The target is an anti-sigma factor antagonist from the PVC group.

Target sequence (its residues carry no prefix): MKIEVRNESGVAIIKPDGRMDFNALSEFTGALNRSIQEGANKILIDFSSLEYMSSAGIRALMEGMKRLEPRHGVMAFCDLHPQIKELFEVVQLNKIFPIYSSEFEALDALMS

Starting antibody Fv (heavy chain H:, light chain L:, each numbered sequentially): VH: EVQLVESGGGLVQPKGSLKLSCAASGFTFSDYGMNWVRQAPGKGLEWVARITQKLLGYVTYYADSVKDRFTISRDDSQSMLYLQMNNLKTEDTAMYYCVRGLFAYWGQGTSVTVSS VL: DIQMTQSPASLSASVGETVTITCRASGNIGDSLAWFQQKQGKSPQLLVYNADRLFDGVPSRFSGSGSGTQYSLKINSLQPEDFGSYYCQHIYSGRATFGGGTKLEIK

Predicted complex (target, then binder):
Amino acid sequence: MKIEVRNESGVAIIKPDGRMDFNALSEFTGALNRSIQEGANKILIDFSSLEYMSSAGIRALMEGMKRLEPRHGVMAFCDLHPQIKELFEVVQLNKIFPIYSSEFEALDALMS
Amino acid sequence: EVQLVESGGGLVQPKGSLKLSCAASGFTFSDYGMNWVRQAPGKGLEWVARITQKLLGYVTYYADSVKDRFTISRDDSQSMLYLQMNNLKTEDTAMYYCVRGLFAYWGQGTSVTVSS
Amino acid sequence: DIQMTQSPASLSASVGETVTITCRASGNIGDSLAWFQQKQGKSPQLLVYNADRLFDGVPSRFSGSGSGTQYSLKINSLQPEDFGSYYCQHIYSGRATFGGGTKLEIK
Repeated sequence: MKIEVRNESGVAIIKPDGRMDFNALSEFTGALNRSIQEGANKILIDFSSLEYMSSAGIRALMEGMKRLEPRHGVMAFCDLHPQIKELFEVVQLNKIFPIYSSEFEALDALMS
Repeated sequence: EVQLVESGGGLVQPKGSLKLSCAASGFTFSDYGMNWVRQAPGKGLEWVARITQKLLGYVTYYADSVKDRFTISRDDSQSMLYLQMNNLKTEDTAMYYCVRGLFAYWGQGTSVTVSS
Repeated sequence: DIQMTQSPASLSASVGETVTITCRASGNIGDSLAWFQQKQGKSPQLLVYNADRLFDGVPSRFSGSGSGTQYSLKINSLQPEDFGSYYCQHIYSGRATFGGGTKLEIK
């Protein structure tokens, strides 16, 4: 799995490309933790190229959110494929995290 | 679909006051920062004020030309954006636009004329 | 505050031509620059954001470029619907500044 990280409009954007299976999860968690350690307060996870996520992936997102809470940080998502969007709705992650239809919509919402 | 509808414009005398409103629909209003932008007749665009969204703490910003005279505010329960304009000057005469976030979505504008 | 100087102030061109509009910032603005089109009597429309990112639904004949203090909007193969006014915009620290505008007239 390839992970792209960039900063736009004061938002750290993390874009996993491929499947978030067991082996890819540690790479994703590592990228997320590095962004937080480097001081990111607004993190957007772009799922436009994410094909699959397990329940262990969901747990990793929740743990990342908990790492942001002491800093009053924001974790948001964009471009969920239909199956991922349905998963988020079933487990009610859409009530915990802001979810946007596109990267632009997310940047539009999150800029200072 | 995103809709922004401004109202409250009109004719007002110098040093008077006016309050503009913008009704928003088609999106979760509390998730987005909002702006006012104005355009004097035959002139260019001028950003006026911004208020950030709920999660970012409703922080306000103003152009120097309107600072201390204008107040931007929002009511997320009604999906409304406001601009309170006090001590109006003739140079405030313009079309006023309600604009979301990164400026992709604009209302049609409401006209304000400041004249004796 | 950053000042945005846009040139030319007006421009005439024929359908099918390629034109370039320039925006210069008084200081380094990174990639925080947008381009807008405004047709007579209408609200502005976003064309390009973050210097070179094309907004959804905007024809690919539009493109943005630049960095630091100098930015350009290029319109390839002008169409009749492209006439109007064009504005650059910089966003910084919660504030925004527009350029003075360029009026594009199609011959």

All structures and binding effects here are computed rather than measured, and may be mistaken.

## Mutant 1: four heavy-chain edits

This mutant combines H:p.Asp31Ser, H:p.Tyr32Leu, H:p.Leu55Val and H:p.Gly101Lys. In CDR-H1, H:Asp31 grazes the target's Tyr100 and Ala109, while H:Tyr32 hydrogen-bonds to Glu105 and rests on Asp108 and Ala109. H:Leu55 touches Val74, and H:Gly101 skims Asp108 and Met111. In the prediction, the set appears to compromise binding relative to the starting design.

H:Ser31 and H:Val55 lack steady contacts, and H:Leu32 cannot bond to Glu105. H:Lys101 reaches the backbone of Asp108 and Met111, but packing is lost elsewhere, perhaps through crowding. The edits are not carried forward.

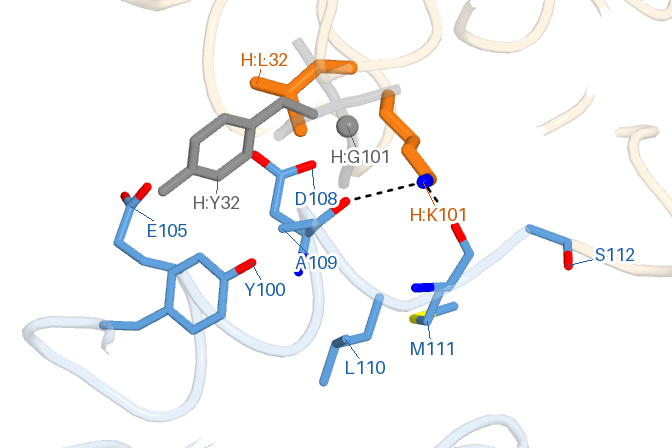
H:p.Tyr32Leu and H:p.Gly101Lys near Glu105, Asp108 and Met111, with old side chains gray, new ones orange and target residues blue. Dashes in these pictures mark polar contacts in a single prediction; the text counts only contacts that most of the models share.

## Mutant 2: H:Leu56

H:p.Leu56Phe alters a CDR-H2 residue that lies against Leu110. With this edit included, the binder is expected to outbind the running best.

The phenylalanine covers Lys42, Met111 and Ser112 as well as Leu110. Its broad ring probably buries more surface at the end of the target's C-terminal helix. This mutant becomes the running best.

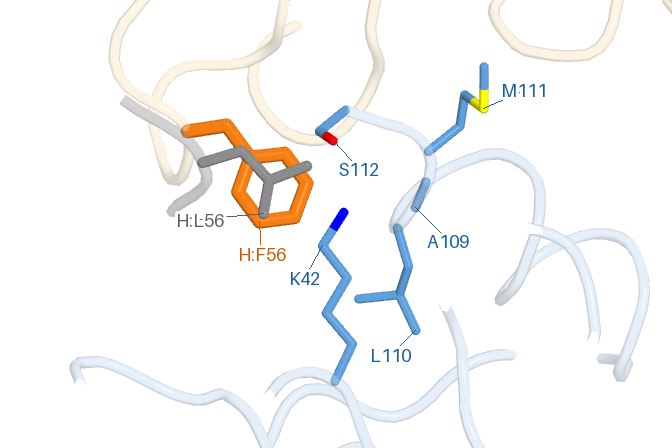
H:p.Leu56Phe beside Lys42, Leu110, Met111 and Ser112.

## Mutant 3: L:Phe55

L:p.Phe55Asp replaces a CDR-L2 ring that packs against the target's Phe104. With the edit, predicted binding weakens.

The aspartate scarcely reaches Phe104. A short, charged side chain is presumably a poor neighbor for an aromatic ring, and L:Phe55 stays.

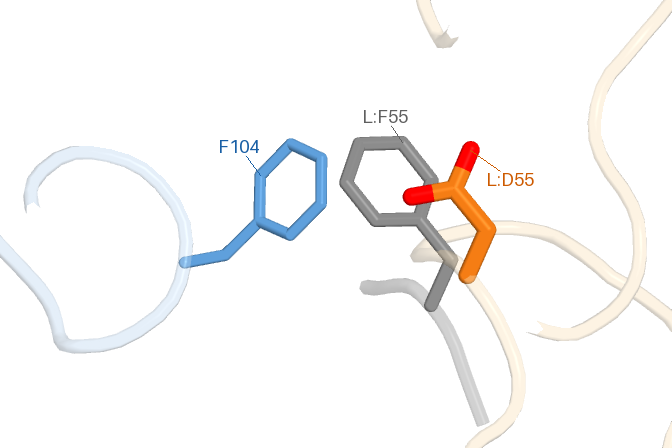
L:p.Phe55Asp beside Phe104.

## Mutant 4: H:Ala104

H:p.Ala104Val enlarges a CDR-H3 residue that also touches Phe104. This variant is predicted to bind less tightly than the running best.

Valine keeps the contact, but neighboring H:Tyr105 loses its hydrogen bond to Glu105. The branched side chain may displace the loop in a tight space. Alanine is retained.

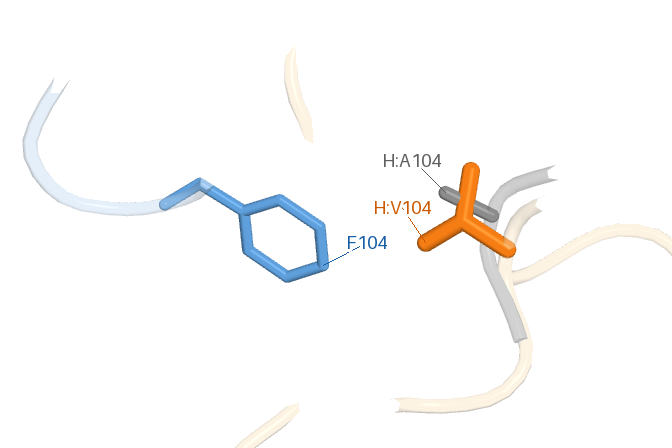
H:p.Ala104Val beside Phe104.

## Mutant 5: edits in four loops

The edits are H:p.Tyr32Arg, H:p.Leu55Gly, H:p.Leu102Val and L:p.Asn50Thr. H:Tyr32 bonds to Glu105, H:Leu55 touches Val74, and L:Asn50 bonds to Glu8. H:Leu102 lies across Phe104, Leu107, Asp108 and Met111, its backbone bonded to Asp108. The combination appears neutral in the model.

H:Arg32 forms salt bridges with Glu105 and Asp108. Meanwhile, the contacts with Val74 and Leu107 disappear, L:Thr50 merely packs against Glu8, and L:Arg53 loses its salt bridge to that residue. Gains and losses may cancel, and the running best stands.

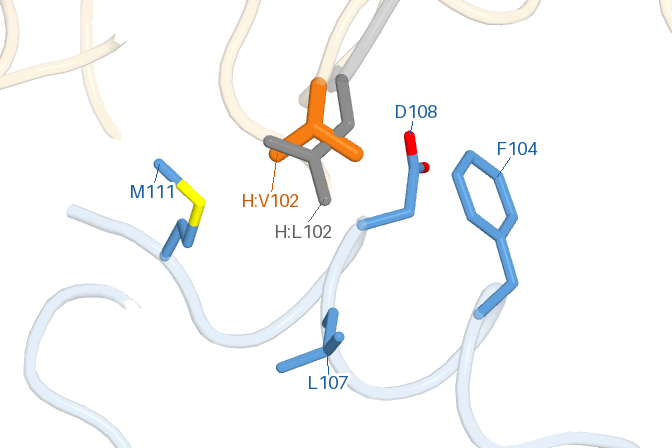
H:p.Leu102Val among Phe104, Leu107, Asp108 and Met111.

## Mutant 6: CDR-H3 and L:Asn50

Here H:p.Gly101Ser, H:p.Leu102Gly, H:p.Tyr105Phe and L:p.Asn50Phe come together. H:Gly101 skims Asp108 and H:Leu102 covers the helix face, while H:Tyr105 and L:Asn50 hydrogen-bond to Glu105 and Glu8, respectively. Carrying all four, the binder is expected to fall far short of the running best.

No reliable bound arrangement emerges, so new contacts cannot be described. Removing a central hydrophobic side chain and two hydrogen-bonding groups plausibly costs too much. The set is discarded.

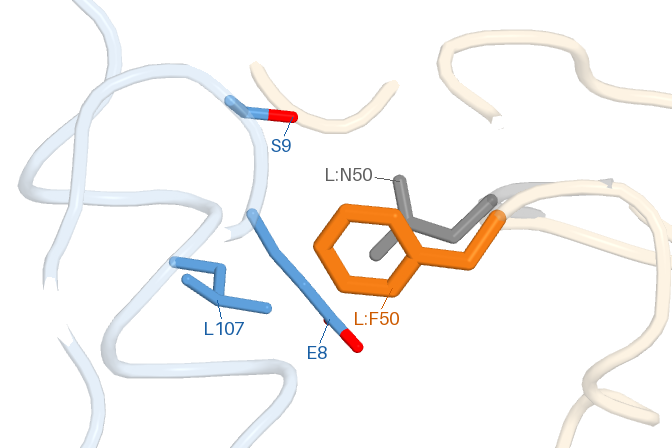
L:p.Asn50Phe near Glu8, Ser9 and Leu107, with the variant laid onto the earlier design's pose.

## Mutant 7: two edits per chain

This mutant carries H:p.Phe56Tyr, H:p.Gly101Ala, L:p.Arg53Leu and L:p.Phe55Tyr. H:Phe56 covers the helix end, H:Gly101 skims Asp108, and L:Phe55 meets Phe104. L:Arg53 forms salt bridges with Glu8 and Glu103, despite lying near Arg6. With these edits, computed binding weakens.

Both tyrosines preserve the packing, H:Tyr56 adds a bond to the Leu110 backbone, and H:Ala101 settles against Asp108. However, L:Leu53 forfeits both salt bridges, and H:Tyr32 releases Glu105. Lost charge pairing is a plausible cause, though it is not isolated. None of the edits is kept.

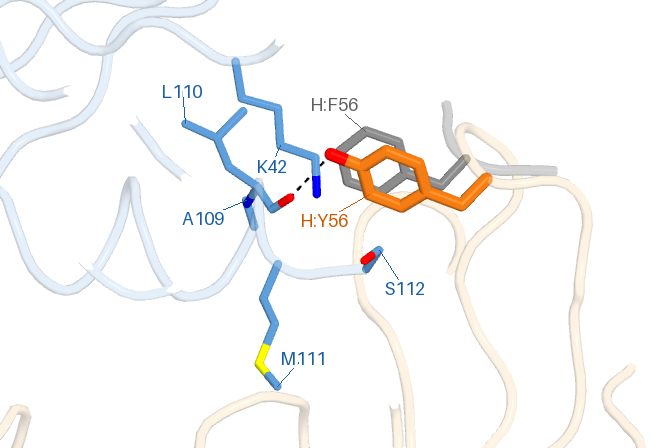
H:p.Phe56Tyr beside Lys42, Leu110, Met111 and Ser112.

## Mutant 8: H:Arg100

H:p.Arg100Ile replaces the CDR-H3 arginine that forms salt bridges with Glu105 and Asp108. The variant is predicted to bind far less tightly than the running best.

The model cannot place it on the target with confidence. These acids sit about one helical turn apart, where one arginine can engage both, and isoleucine presumably leaves their charges uncompensated. Arginine stays.

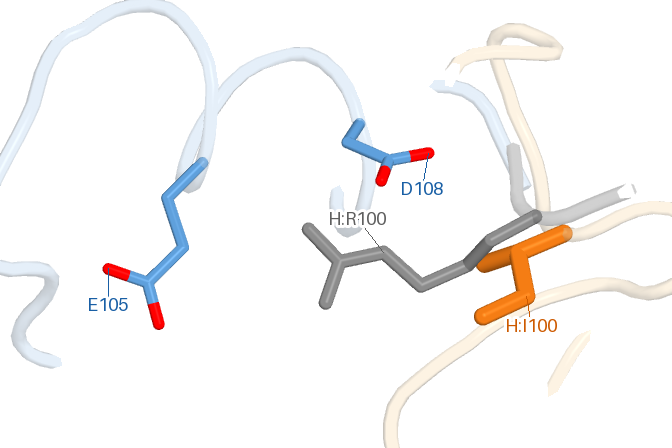
H:p.Arg100Ile beside Glu105 and Asp108.

## Mutant 9: histidine at H:32

H:p.Tyr32His changes the ring that bonds to Glu105 and rests on Asp108 and Ala109. By prediction, the edit appears to be neutral.

Histidine hydrogen-bonds to Asp108 instead and still touches Ala109. One acidic partner seems to substitute for the other, and the running best is unchanged.

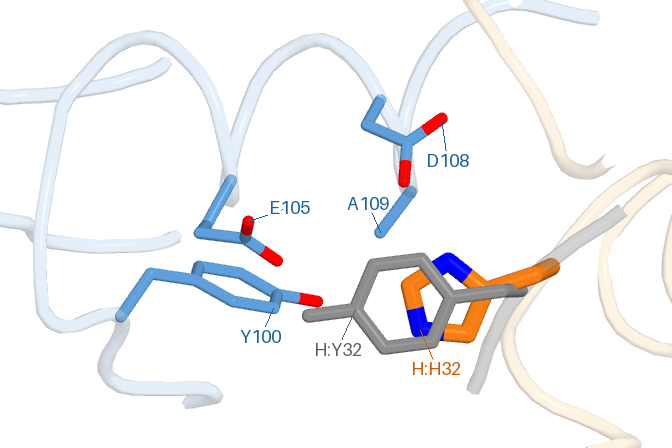
H:p.Tyr32His near Glu105, Asp108 and Ala109.

## Mutant 10: two arginines and two other sites

The edits are H:p.Arg50Leu, H:p.Thr52Gln, H:p.Arg100His and L:p.Asp31Asn. H:Arg50 bonds to the backbone of Met111 and Ser112, H:Thr52 touches Ser112, H:Arg100 pairs with Glu105 and Asp108, and L:Asp31 grazes Asn7. With this set included, the binder is expected to underperform the running best by a wide margin.

No trustworthy complex is obtained. Histidine is shorter than arginine and mostly uncharged, so the result fits mutant 8, although the other edits may contribute. All are dropped.

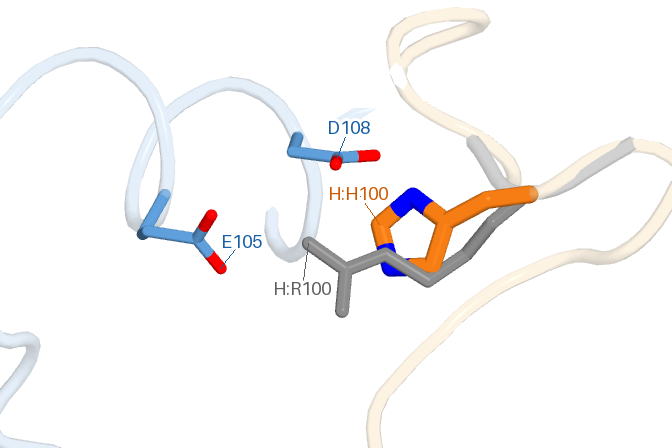
H:p.Arg100His near Glu105 and Asp108, with the variant laid onto the earlier design's pose.

## Mutant 11: CDR-H2, CDR-H3 and CDR-L3

This mutant joins H:p.Phe56Tyr, H:p.Gly101Ser, H:p.Leu102Gly and L:p.Gly94Leu. H:Phe56 covers the helix end and H:Leu102 its face, while H:Gly101 and L:Gly94 lightly touch Asp108 and Ser112, respectively. With these edits, modelled binding weakens sharply.

H:Tyr56 again bonds to the Leu110 backbone, but H:Ser101 and H:Gly102 only brush the helix, and L:Leu94 finds no steady partner. H:Arg50 also releases Met111. The missing leucine side chain at H:102 is the likeliest cause, though H:p.Gly101Ser accompanies its removal both here and in mutant 6. The set is rejected.

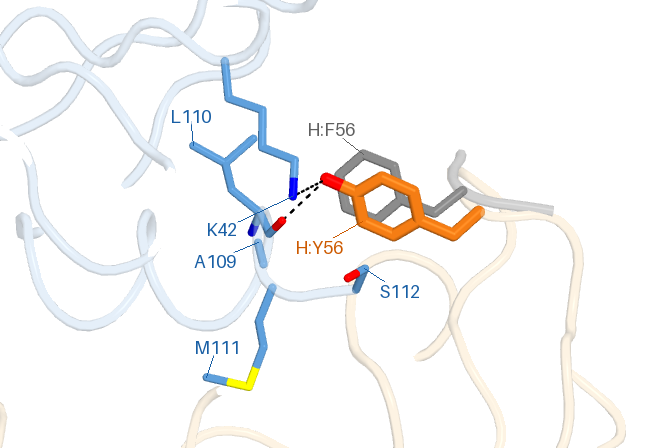
H:p.Phe56Tyr near Lys42, Ala109, Leu110, Met111 and Ser112.

## Mutant 12: asparagine at H:32

H:p.Tyr32Asn removes the ring that contacts Glu105, Asp108 and Ala109. This variant is predicted to bind about as tightly as the running best.

Asparagine hydrogen-bonds to Asp108, and the backbones of H:Gly33 and H:Gln53 gain bonds to Ser112. These polar contacts may offset the lost packing. Tyrosine remains in place.

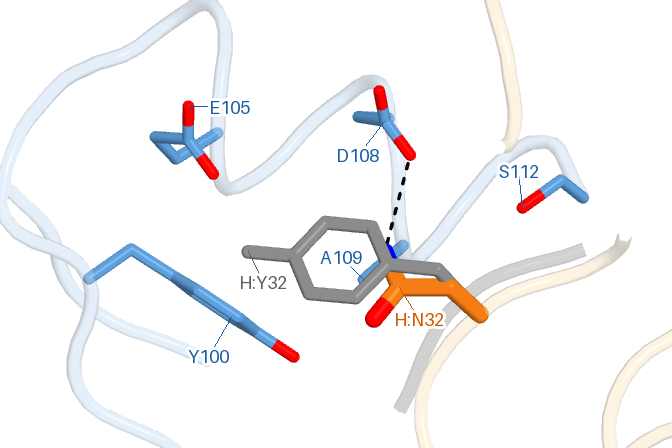
H:p.Tyr32Asn near Glu105, Asp108, Ala109 and Ser112.

## Mutant 13: polar replacements in both chains

The edits are H:p.Tyr32Gln, H:p.Arg50Gln, L:p.Asp31Lys and L:p.Phe55Asn. H:Tyr32 bonds to Glu105, H:Arg50 holds the backbone of Met111 and Ser112, L:Asp31 grazes Asn7, and L:Phe55 meets Phe104. In the prediction, the combination appears to compromise binding severely.

The binding mode is too uncertain to yield contacts. Losing the ring at L:55 echoes mutant 3, and losing H:Arg50 echoes mutant 10, but neither can be singled out here. Nothing is carried forward.

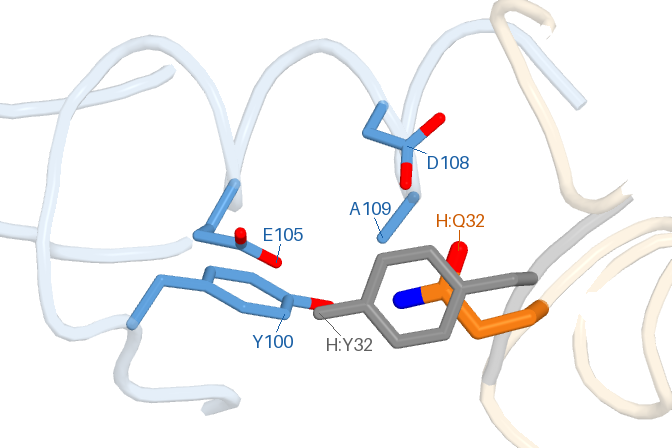
H:p.Tyr32Gln near Tyr100, Glu105, Asp108 and Ala109.

## Mutant 14: threonine at H:32

H:p.Tyr32Thr puts a short, branched residue in place of the ring contacting Glu105, Asp108 and Ala109. A binder with this edit is expected to underperform the running best.

Threonine only skims Asp108 and Ser112, although the backbone bonds seen in mutant 12 reappear. Unlike histidine and asparagine, it makes no firm contact with Asp108, which may explain the difference. The edit is dropped.

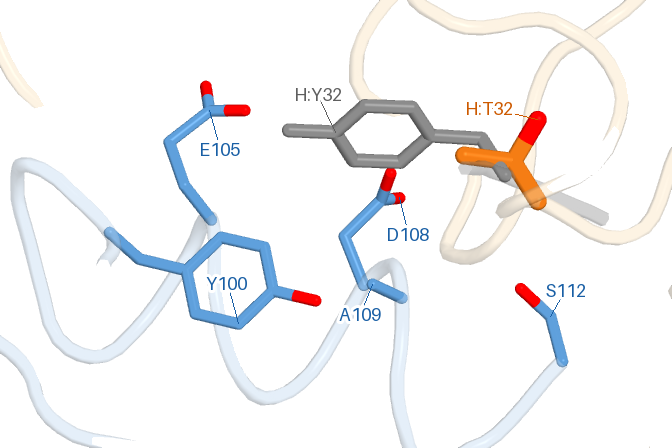
H:p.Tyr32Thr near Glu105, Asp108, Ala109 and Ser112.

## Mutant 15: L:Ser32

L:p.Ser32Arg alters a CDR-L1 residue in marginal contact with Ser9. With the edit, predicted binding improves.

Arginine touches Ser9 just as lightly, so its own contacts do not explain the gain. Elsewhere, H:Asp31 and H:Tyr32 engage Tyr100, and H:Tyr32 bonds to the Glu105 backbone, while H:Thr52 releases Ser112 and H:Leu102 releases Leu107. Longer-range attraction to the acidic surface is one possibility. This mutant becomes the running best.

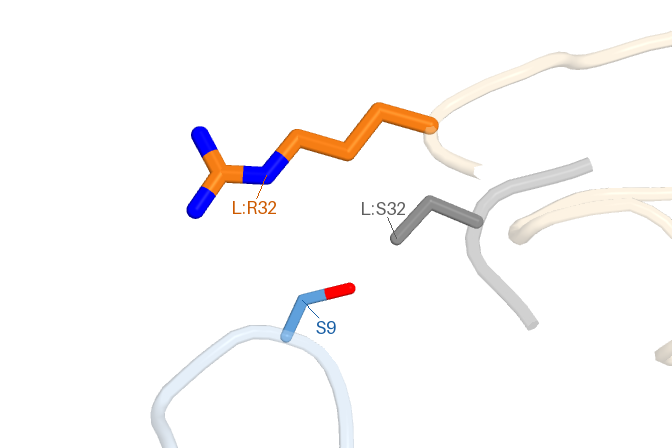
L:p.Ser32Arg beside Ser9.

## Mutant 16: phenylalanine at H:32

H:p.Tyr32Phe removes the hydroxyl from a residue that now bonds to the side chain and backbone of Glu105 and packs against Tyr100, Asp108 and Ala109. The variant is computed to bind about as tightly as the running best.

Phenylalanine rests on Glu105, Asp108 and Ala109 without hydrogen bonds, suggesting that ring packing suffices. The running best stands.

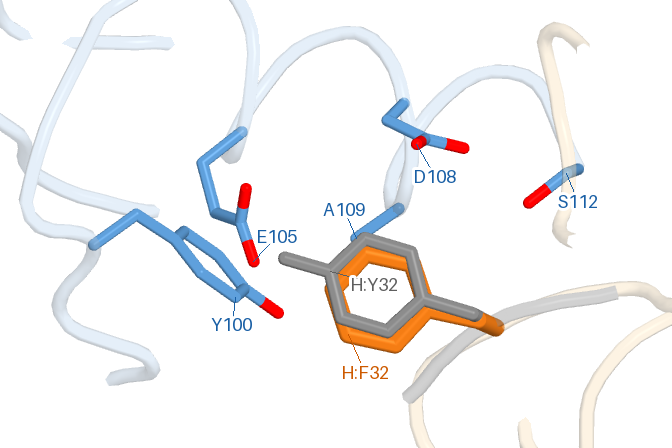
H:p.Tyr32Phe among Tyr100, Glu105, Asp108 and Ala109.

## Mutant 17: H:Gln53

H:p.Gln53Leu changes a CDR-H2 residue that bonds to the Ala109 backbone, touches Ser112 and shares a backbone hydrogen bond with it. In the model, the edit appears to weaken binding greatly.

Leucine retains only the packing. Both bonds vanish, as do the CDR-H1 contacts with Tyr100, and new packing elsewhere seems not to compensate. A nonpolar side chain probably suits the exposed backbone at this helix end poorly. Glutamine is retained.

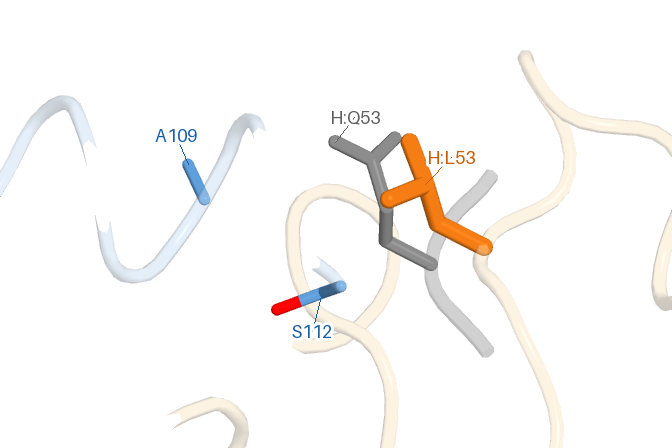
H:p.Gln53Leu beside Ala109 and Ser112.

## Mutant 18: three heavy-chain loops and L:Asp52

The edits are H:p.Tyr32Phe, H:p.Gln53Ser, H:p.Leu102Met and L:p.Asp52Asn. H:Tyr32 bonds to Glu105, H:Gln53 bonds to Ala109 and Ser112, and H:Leu102 covers Phe104, Asp108 and Met111. L:Asp52 has no steady partner. With all four included, the binder is expected to outbind the running best.

H:Phe32 packs against Tyr100, Asp108 and Ala109. H:Ser53 gives up Ala109 but adds a bond to the Ser112 backbone, and H:Met102 recovers Leu107. L:Asn52 remains out of contact, although it removes a negative charge. Since H:p.Tyr32Phe alone is predicted to be neutral, the gain probably involves the other edits, which are not separated. All four are kept.

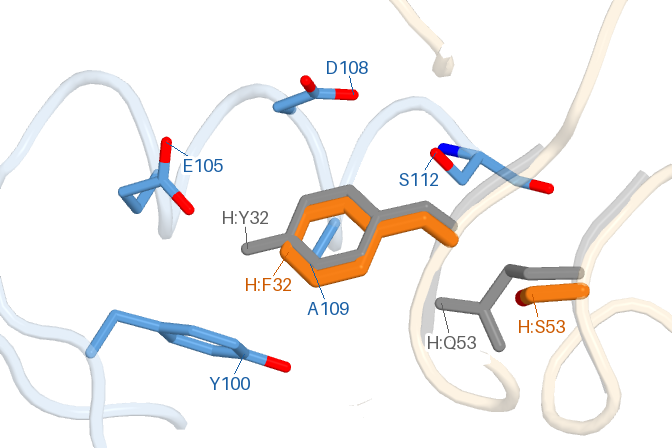
H:p.Tyr32Phe and H:p.Gln53Ser near Tyr100, Asp108, Ala109 and Ser112.

## What the target favors

Mutant 18 is the best design overall, with a confidently modelled interface and far better predicted binding than the start. It carries H:p.Tyr32Phe, H:p.Gln53Ser, H:p.Leu56Phe, H:p.Leu102Met, L:p.Ser32Arg and L:p.Asp52Asn.

Final sequence: VH: EVQLVESGGGLVQPKGSLKLSCAASGFTFSDFGMNWVRQAPGKGLEWVARITSKLFGYVTYYADSVKDRFTISRDDSQSMLYLQMNNLKTEDTAMYYCVRGMFAYWGQGTSVTVSS VL: DIQMTQSPASLSASVGETVTITCRASGNIGDRLAWFQQKQGKSPQLLVYNANRLFDGVPSRFSGSGSGTQYSLKINSLQPEDFGSYYCQHIYSGRATFGGGTKLEIK

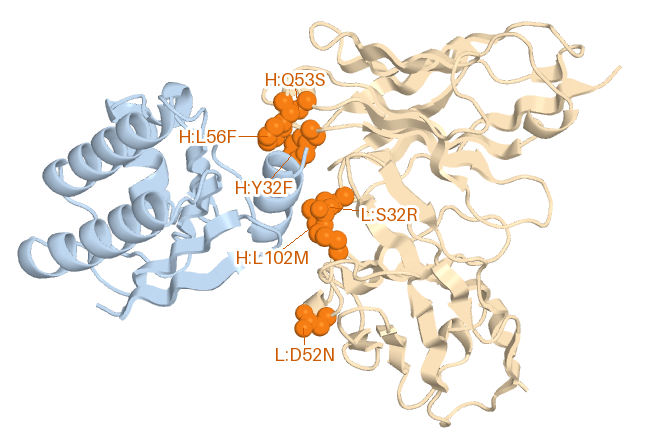
The whole final complex, with the target pale blue, the binder pale orange and side chains that differ from the start shown as orange spheres.

The predictions favor a binder that meets both the acidic and the hydrophobic residues of the C-terminal helix. Glu105 and Asp108 call for arginine at H:100. The face formed by Phe104, Leu107 and Met111 suits leucine or methionine at H:102, with Phe104 also enclosed by L:Leu46, L:Tyr49, an aromatic L:55 and a small H:104.

At the helix end, the predictions favor phenylalanine at H:56 and a polar H:53. Arginine at L:32 is also favored, while H:Arg50 and L:Arg53 seem worth keeping on the less direct evidence of combined edits. H:32 accepts tyrosine, phenylalanine, histidine or asparagine, each of which stays in contact with Asp108.

The changes to avoid, according to the predictions, are loss of the charge at H:100, leucine at H:53, aspartate at L:55, valine at H:104, threonine at H:32 and probably glycine at H:102.